# Designing an antibody against ribosomal protein eL30

The surface covered by this antibody Fv combined several helices with neighbouring loops, presenting a mixture of aromatic, polar and charged side chains. It belonged to eL30, a protein of the large ribosomal subunit, here from the Asgard group.

Target sequence: MSSKEEAVNLEKALRITLKTGKVIIGSKRSLKAIKKGQLRMIIKANNCPKRISSDIDKYCNEFEPKIDVYDFKGSSWDLGFLCGKPYMISVLGIVSAGDSEITKLIRG

Starting antibody: VH: EVQLVESGGGLVQPGGSLRLSCAASGFTLDDYHIHWVRQAPGKGLEWVASISPLYDITYYADSVKGRFTISADTSKNTAYLQMNSLRAEDTAVYYCARDLSSSGSSGYFGYWGQGTLVTVSS VL: DIQMTQSPSSLSASVGDRVTITCRASQSIDDYLAWYQQKPGKAPKLLIYSADSLQSGVPSRFSGSRSGTDFTLTISSLQPEDFATYYCQQSEIIPLTFGEGTKVEIK

This is the structural model for those sequences.
């Protein structure tokens, strides 16, 4: 799948998840949610700070249930834009995909 | 070697227009944010605009919104800043910058061109 | 908008001195802070990103640190080539904003 095809599919799935599902925005909130077993998936922007990215990978491997981690090719600016926010998003936690197939689309 | 070369600066009257070019080499334009940062003579740095060519998303400082347009032509590996309705306060050296590598961050200006001077004067 | 307050505006120091420049953000910016060096007539050069990460090719005498919203650039042993103006810049929130600069003069 080309980078442009992936971006289009992800944008569509995110819009559906935001309307019909539930997300957690931010690294601190997402890390807490991992520990509580609340997340089905985590999306990391390509510029996510190394320390935060390492913590996510560690927690996702150490806590149950196992959580899919997706390395988004876009930056935190792009992820924020795709989520309809005026601010950057480095880490997005997916609690519920809603009607989207986002968990199936993101196999990285 | 990553290189950015700005061109298109010059003297223009208030209300006029100018298009700056940023020719990139040593990397694929699609993979990185491209930024324009300006510096008025004897003053500090001011961010102007950014583009994510992969997603075709653009960002602007309030001082230039509605007047400036950032764009990219990935087939030419070149970014542009179209400047309309120019004002005296737009006088500055305009730098093109590539965002830092994908492993580092977004909004950090990792590689810079030499700059091109834009003078807006009656 | 996030205001970046940089201090001092200028300083003079001798070769070998330890130099410290500070930058305060008007609100939390996490670690989204960079330091740049600019010599007269030249484009800025990235030194530090993400508050404390050293850019490739930058001498190890440069380091960055954070305490809350206060950020520090340290030059452990000032060299003649370090004569320049230094800027901090936050990348947490649009619009991206710079400090006003610190001019470092070698005695």
């Amino acid at each position: 799948m080309s980078s442009k095809e992936e971006a289009v599919n992800l944008e569509k799935a995110l819009r559906i998840t935001l309307k019909t599902g539930k997300v957690i925005i931010g690294s601190k909130r997402s890390l807490k949610a991992i520990k509580k077993g609340q997340l089905r998936m985590i999306i990391k922007a390509n510029n996510c700070p190394k320390r935060i990215s390492s913590d996510i990978d560690k927690y996702c491997n150490e806590f149950e249930p196992k959580i899919d981690v997706y390395d988004f090719k876009g930056s935190s600016w792009d992820l924020g834009f795709l989520c309809g926010k005026p601010y950057m998003i480095s880490v997005l936690g997916i609690v519920s995909a809603g009607d989207s197939e986002i968990t199936k689309l993101i196999r990285g | 070697e990553v290189q950015l070369v700005e061109s298109g600066g010059g003297l223009v009257q208030p209300g006029g227009s100018l298009r700056l070019s940023c020719a990139a080499s040593g990397f694929t334009l699609d993979d990185y944010h491209i930024h324009w940062v300006r510096q008025a003579p004897g003053k500090g740095l001011e961010w102007v605009a950014s583009i994510s060519p992969l997603y075709d998303i653009t960002y602007y400082a309030d001082s230039v919104k509605g007047r400036f347009t950032i764009s990219a032509d990935t087939s030419k590996n070149t970014a542009y800043l179209q400047m309309n309705s120019l004002r005296a306060e737009d006088t500055a050296v305009y730098y093109c910058a590539r965002d830092l590598s994908s492993s580092g961050s977004s909004g950090y200006f990792g590689y810079w061109g030499q700059g091109t001077l834009v003078t807006v004067s009656s | 908008d996030i205001q970046m307050t940089q201090s001092p505006s200028s300083l003079s120091a001798s070769v070998g001195d330890r130099v410290t420049i500070t930058c305060r953000a008007s609100q939390s910016i996490d670690d989204y802070l960079a330091w740049y060096q600019q010599k007269p007539g030249k484009a800025p050069k990235l030194l530090i990103y993400s508050a404390d990460s050293l850019q490739s090719g930058v001498p190890s005498r440069f380091s960055g640190s954070r305490s809350g919203t206060d950020f520090t650039l340290t030059i452990s042993s000032l060299q003649p080539e370090d004569f320049a103006t230094y800027y901090c810049q936050q990348s947490e929130i649009i619009p991206l904003t710079f400090g006003e600069g610190t001019k470092v003069e070698i005695k």

All structures and binding outcomes below were computed, and none came from an experiment. Residues are numbered sequentially along each chain, without an antibody numbering scheme. Each trial was built on the current lead, initially the starting antibody, and compared with it.

## 1. Heavy-chain S106→A

Heavy-chain S106, in CDR-H3, rested against target N47. Replacing it with alanine did essentially nothing to predicted binding, so the starting antibody remained the current lead.

The alanine touched target N47 and S75, and light-chain Y32 also reached N47. The serine hydroxyl appeared dispensable.

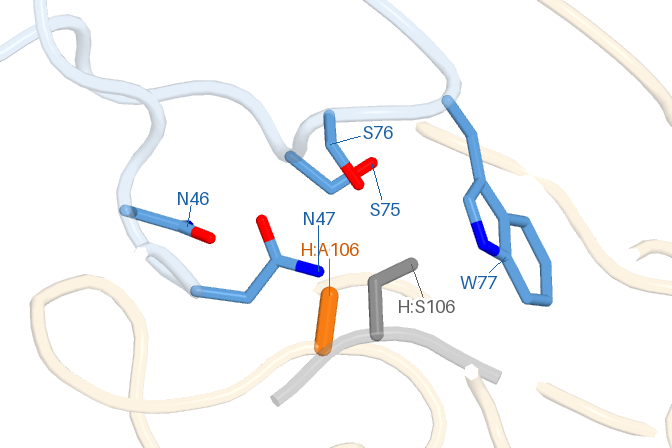
Heavy-chain S106→A near target N46, N47, S75, S76 and W77, with the old side chain in gray, the new one in orange and target residues in blue. Here and below, any dashes link polar atoms that lie close in one sampled model; the text follows the consensus of the predictions, so the two can differ.

## 2. Heavy-chain L54→E

Heavy-chain L54, in CDR-H2, lay against target S3. With the current lead as the baseline, glutamate lowered predicted affinity and was not kept.

The variant could not be placed reliably on the target, leaving its contacts unknown. One possible explanation is that a carboxylate is costlier to remove from water than leucine's hydrocarbon side chain.

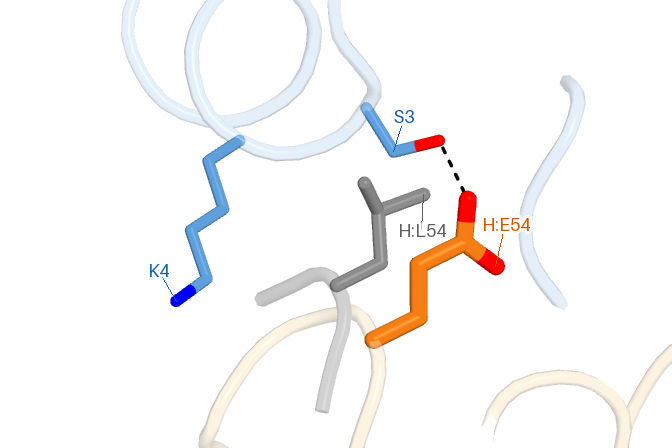
Heavy-chain L54→E beside target S3 and K4.

## 3. Heavy-chain D30→G + Y55→R

Heavy-chain D30, in CDR-H1, only grazed target K4, whereas Y55, in CDR-H2, covered target A7, F72, G74 and D78. Together, the mutations made predicted binding weaker, and both were discarded.

No dependable binding arrangement emerged. Replacing an aromatic ring with a flexible cation may have spoiled a largely nonpolar contact, but the glycine could also have contributed.

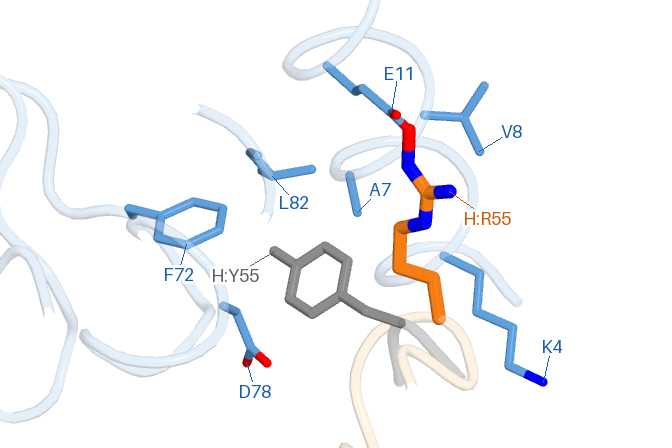
Heavy-chain Y55→R with target residues including K4, A7, F72 and D78.

## 4. Light-chain S91→L

Light-chain S91, in CDR-L3, had only marginal contact with target W77 and M88. Against the current lead, the leucine variant was predicted to bind more strongly, and it became the new lead.

Its backbone formed a hydrogen bond to target W77. Because leucine's side chain cannot make such bonds, it probably helped indirectly, by settling the loop and providing nonpolar surroundings for the tryptophan.

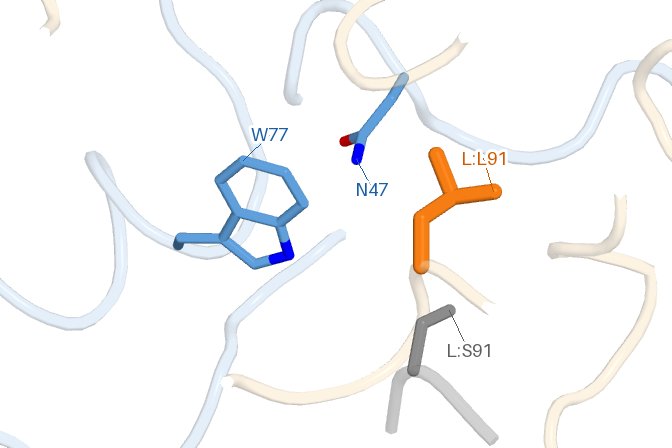
Light-chain S91→L near target N47 and W77.

## 5. Heavy-chain S103→Y

Heavy-chain S103, in CDR-H3, just brushed target N46. With tyrosine in place, the modelled antibody plausibly bound less well, and the mutation was dropped.

Its position on the target was too uncertain to assign contacts. The ring may have been too bulky for this part of the loop.

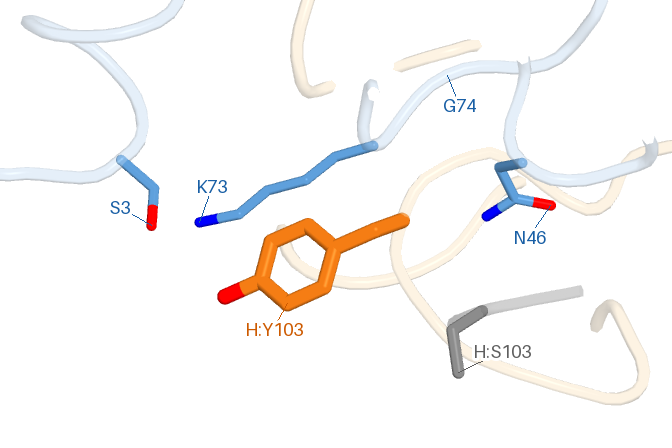
Heavy-chain S103→Y, with the variant overlaid on the earlier design's pose, near target S3, N46, K73 and G74.

## 6. Heavy-chain I57→H + light-chain E92→V

Heavy-chain I57, in CDR-H2, sat against target D78, F81 and L82, while light-chain E92, in CDR-L3, scarcely reached target M88. The pair had essentially no effect on predicted binding, and neither mutation was retained.

The histidine preserved all three contacts and added hydrogen bonds to target E11 and D78. The valine made a backbone-to-backbone hydrogen bond with target M88. These bonds may merely have replaced bonds to water, or the two mutations may have offset each other.

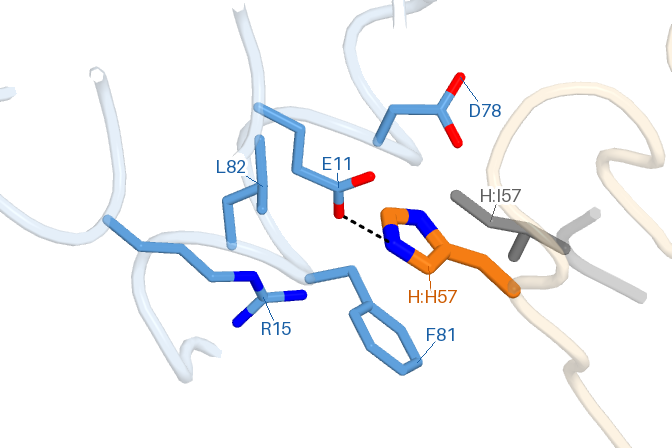
Heavy-chain I57→H among target E11, R15, D78, F81 and L82.

## 7. Heavy-chain S105→Y + S106→A

In CDR-H3, heavy-chain S105 lightly touched target N46 and N47, and S106 leaned on N47. Relative to the current lead, this pair raised predicted affinity greatly, and both mutations were carried forward.

The backbone of heavy-chain Y105 bonded to target N46, while that of A106 bonded to N46 and N47. The alanine also contacted target N47 and S75. Hydrogen bonds from heavy-chain S52 to target D78 and from heavy-chain G104 to target N46 were lost.

The loop apparently fitted the two asparagines better. Alanine alone had been neutral in an earlier lead, but tyrosine was never tested alone, so the gain belonged to the pair.

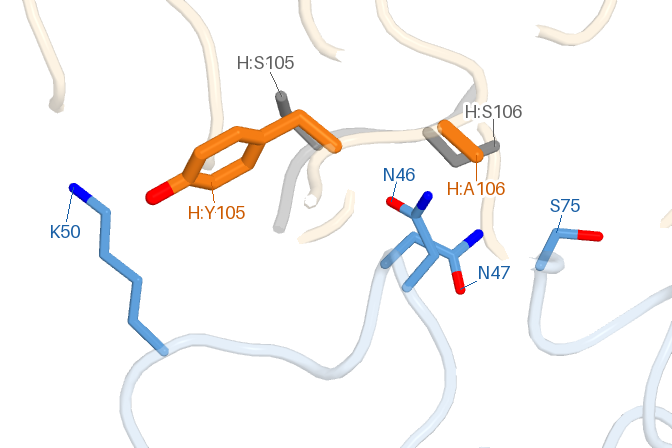
Heavy-chain S105→Y + S106→A beside target N46, N47, K50 and S75.

## 8. Heavy-chain G104→N

Heavy-chain G104, in CDR-H3, now made only glancing contact with target N46. Asparagine made computed binding weaker, so glycine stayed.

The new residue gained a backbone hydrogen bond to target N46, so the contacts did not explain the decline. Glycine permits backbone angles that other residues adopt less readily, and the loop may have needed that freedom.

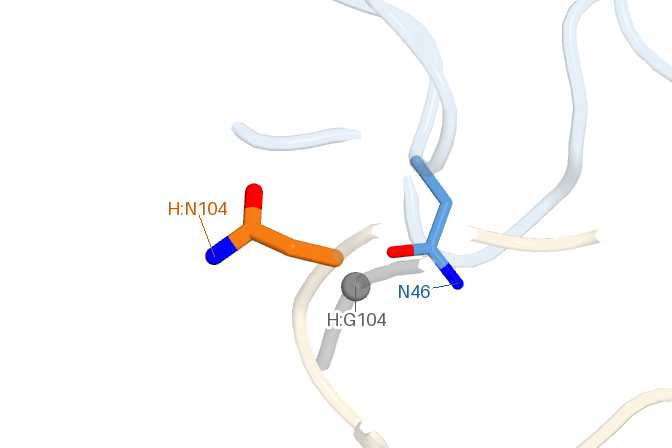
Heavy-chain G104→N next to target N46.

## 9. Light-chain I94→L

Light-chain I94, in CDR-L3, pressed against target W77. The leucine variant and the current lead were about equivalent in predicted binding, and isoleucine was kept.

Leucine still met target W77 and also reached M88, while several heavy-chain hydrogen bonds were gained or lost. Either branched hydrocarbon seemed adequate beside the tryptophan.

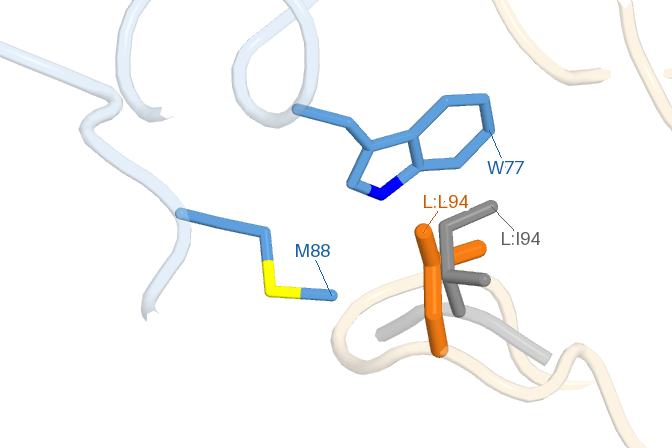
Light-chain I94→L beside target W77 and M88.

## 10. Heavy-chain S102→I

Heavy-chain S102, in CDR-H3, made a backbone hydrogen bond to target N46. With isoleucine there, the antibody was expected to bind far less well, and the mutation was rejected.

The bond disappeared, leaving only faint contact with target N46. Heavy-chain P53, L54 and I57 also lost contacts with target K4, A7 and L82, respectively. A bulky, β-branched side chain may have distorted the loop and disturbed the wider fit.

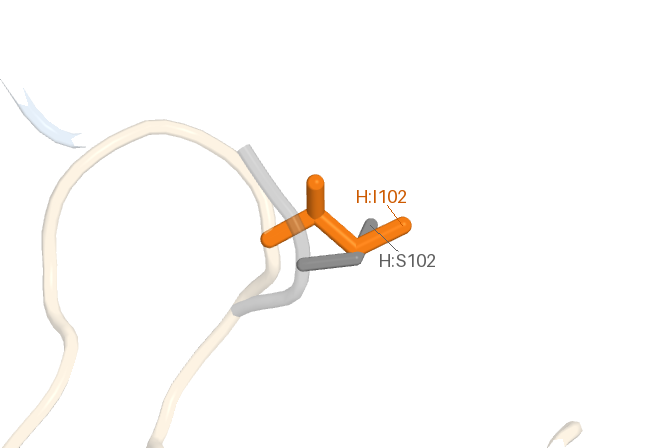
Heavy-chain S102→I, with the old binder overlaid on the new pose and no target residue near enough to draw.

## 11. Heavy-chain A106→F

Heavy-chain A106 bonded through its backbone to target N46 and N47 and nestled against N47 and S75. The predicted effect of phenylalanine was a large reduction in binding, so alanine stayed.

Phenylalanine touched only target S75, and both hydrogen bonds vanished. Since serine and alanine had both been tolerated, the site probably had room only for a small side chain.

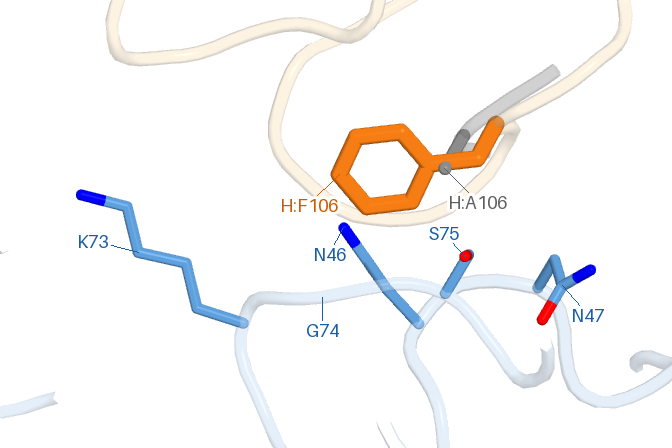
Heavy-chain A106→F among target N46, N47, K73, G74 and S75.

## 12. Light-chain Y32→Q

Light-chain Y32, in CDR-L1, lay against target N47 and P49 and hydrogen-bonded to S90 and the N47 backbone. Measured against the current lead, glutamine sharply lowered predicted affinity and was not adopted.

It held no stable contact with the target, and the antibody shifted position. Glutamine can form hydrogen bonds, but it probably could not reproduce tyrosine's reach or its flat face against proline.

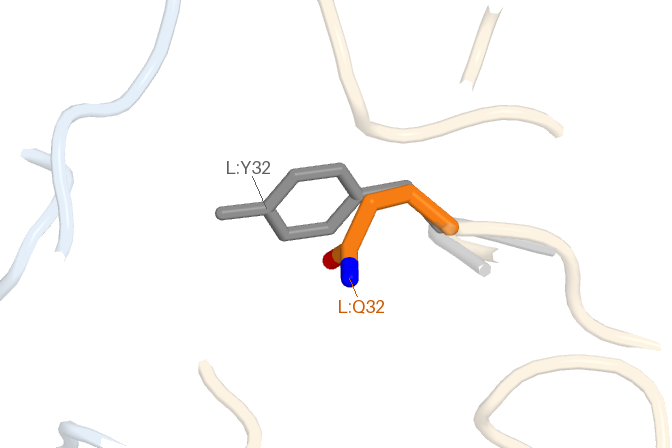
Light-chain Y32→Q, with the old binder superimposed on the new pose and no target residue close enough to show.

## 13. Heavy-chain D31→Q + I57→R

Heavy-chain D31, in CDR-H1, had no persistent target contact, while I57 touched target D78, F81 and L82. The two mutations made predicted binding much weaker, and neither was kept.

The glutamine skimmed target S3, and the arginine retained only F81. Heavy-chain Y59 lost its hydrogen bond to the target W77 backbone. Arginine may have fitted less well than the more compact isoleucine or histidine, although the glutamine's share of the loss was unknown.

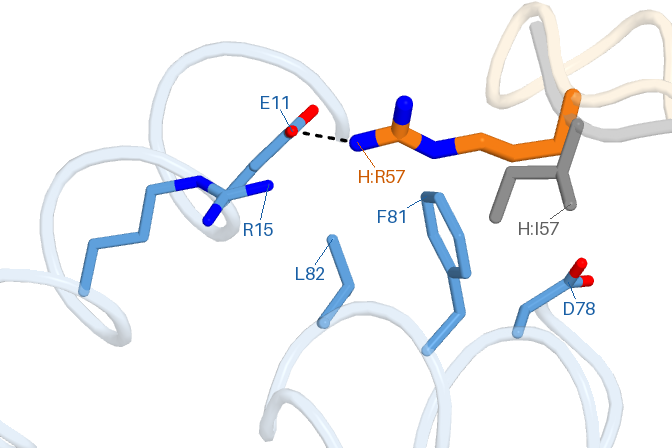
Heavy-chain I57→R among target E11, R15, D78, F81 and L82.

## 14. Heavy-chain S52→F

Heavy-chain S52, in CDR-H2, was by now only just in contact with target D78. Compared with the current lead, the phenylalanine variant showed stronger predicted binding and took over as lead.

The ring lay across target K73, G74 and D78, probably filling space that serine had left open, since glycine's lack of a side chain lets a ring approach closely. Heavy-chain D31 gained a salt bridge to target K73, while heavy-chain D56 lost one to target K4.

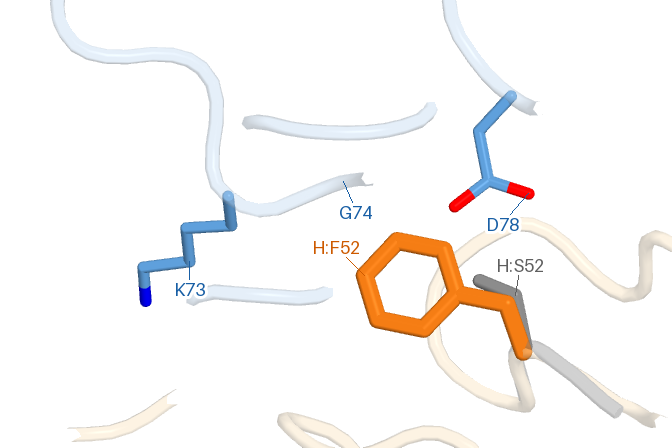
Heavy-chain S52→F against target K73, G74 and D78.

## 15. Heavy-chain H33→A

Heavy-chain H33, in CDR-H1, contacted target S75 and D78 and hydrogen-bonded to D78. With alanine in its place, the modelled antibody plausibly bound far more weakly, and histidine was retained.

Alanine made no lasting target contact. The salt bridge from heavy-chain D31 to target K73 and the contact between heavy-chain H35 and target W77 also disappeared. The imidazole likely supplied both bulk and a polar partner for the aspartate, which a methyl group could not replace.

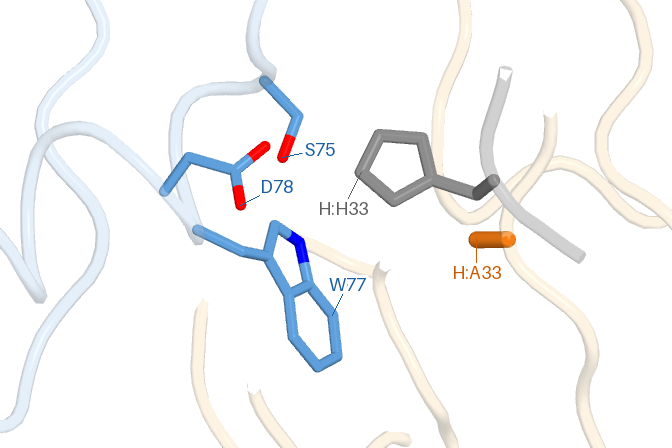
Heavy-chain H33→A near target S75, W77 and D78.

## What the predictions favored

The best design carried light-chain S91→L and heavy-chain S52→F + S105→Y + S106→A. It was predicted to bind far better than the starting antibody, with a confidently modelled interface.

Final antibody: VH: EVQLVESGGGLVQPGGSLRLSCAASGFTLDDYHIHWVRQAPGKGLEWVASIFPLYDITYYADSVKGRFTISADTSKNTAYLQMNSLRAEDTAVYYCARDLSSSGYAGYFGYWGQGTLVTVSS VL: DIQMTQSPSSLSASVGDRVTITCRASQSIDDYLAWYQQKPGKAPKLLIYSADSLQSGVPSRFSGSRSGTDFTLTISSLQPEDFATYYCQQLEIIPLTFGEGTKVEIK

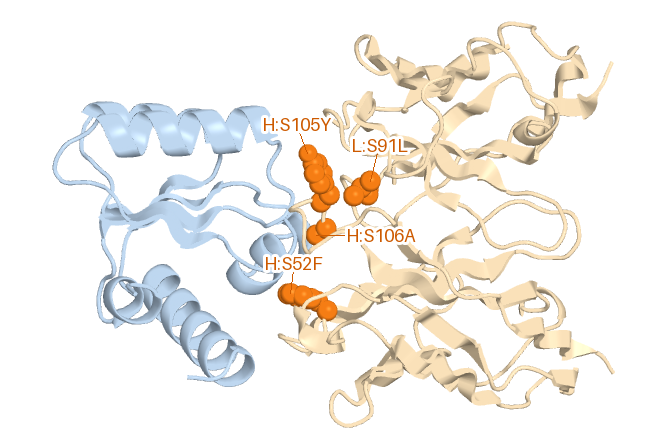
The complete final complex, with the target in pale blue, the binder in pale orange and side chains that differ from the start as orange spheres.

Around target W77, the predictions favored nonpolar side chains: leucine at light-chain 91 and either isoleucine or leucine at 94. Light-chain L96 and heavy-chain H35 and Y59, never varied, completed that enclosure. Target D78 was well served by heavy-chain H33, which both packed and hydrogen-bonded, and target K73 and G74 by an aromatic ring at heavy-chain 52. Heavy-chain L54, Y55 and I57 provided largely nonpolar cover for the neighbouring helices.

At target N46 and N47, the predictions favored backbone hydrogen bonds from CDR-H3, with small residues at heavy-chain 102, 103, 104 and 106 and tyrosine at 105 alongside A106. Light-chain Y32 supplied a ring for target P49 and a hydroxyl for S90.

The predictions argued against enlarging those small CDR-H3 residues, removing the rings of heavy-chain H33 or light-chain Y32, or putting glutamate at heavy-chain 54. Arginine at heavy-chain 55 or 57 also looked unfavorable, although each was tested only with a second mutation.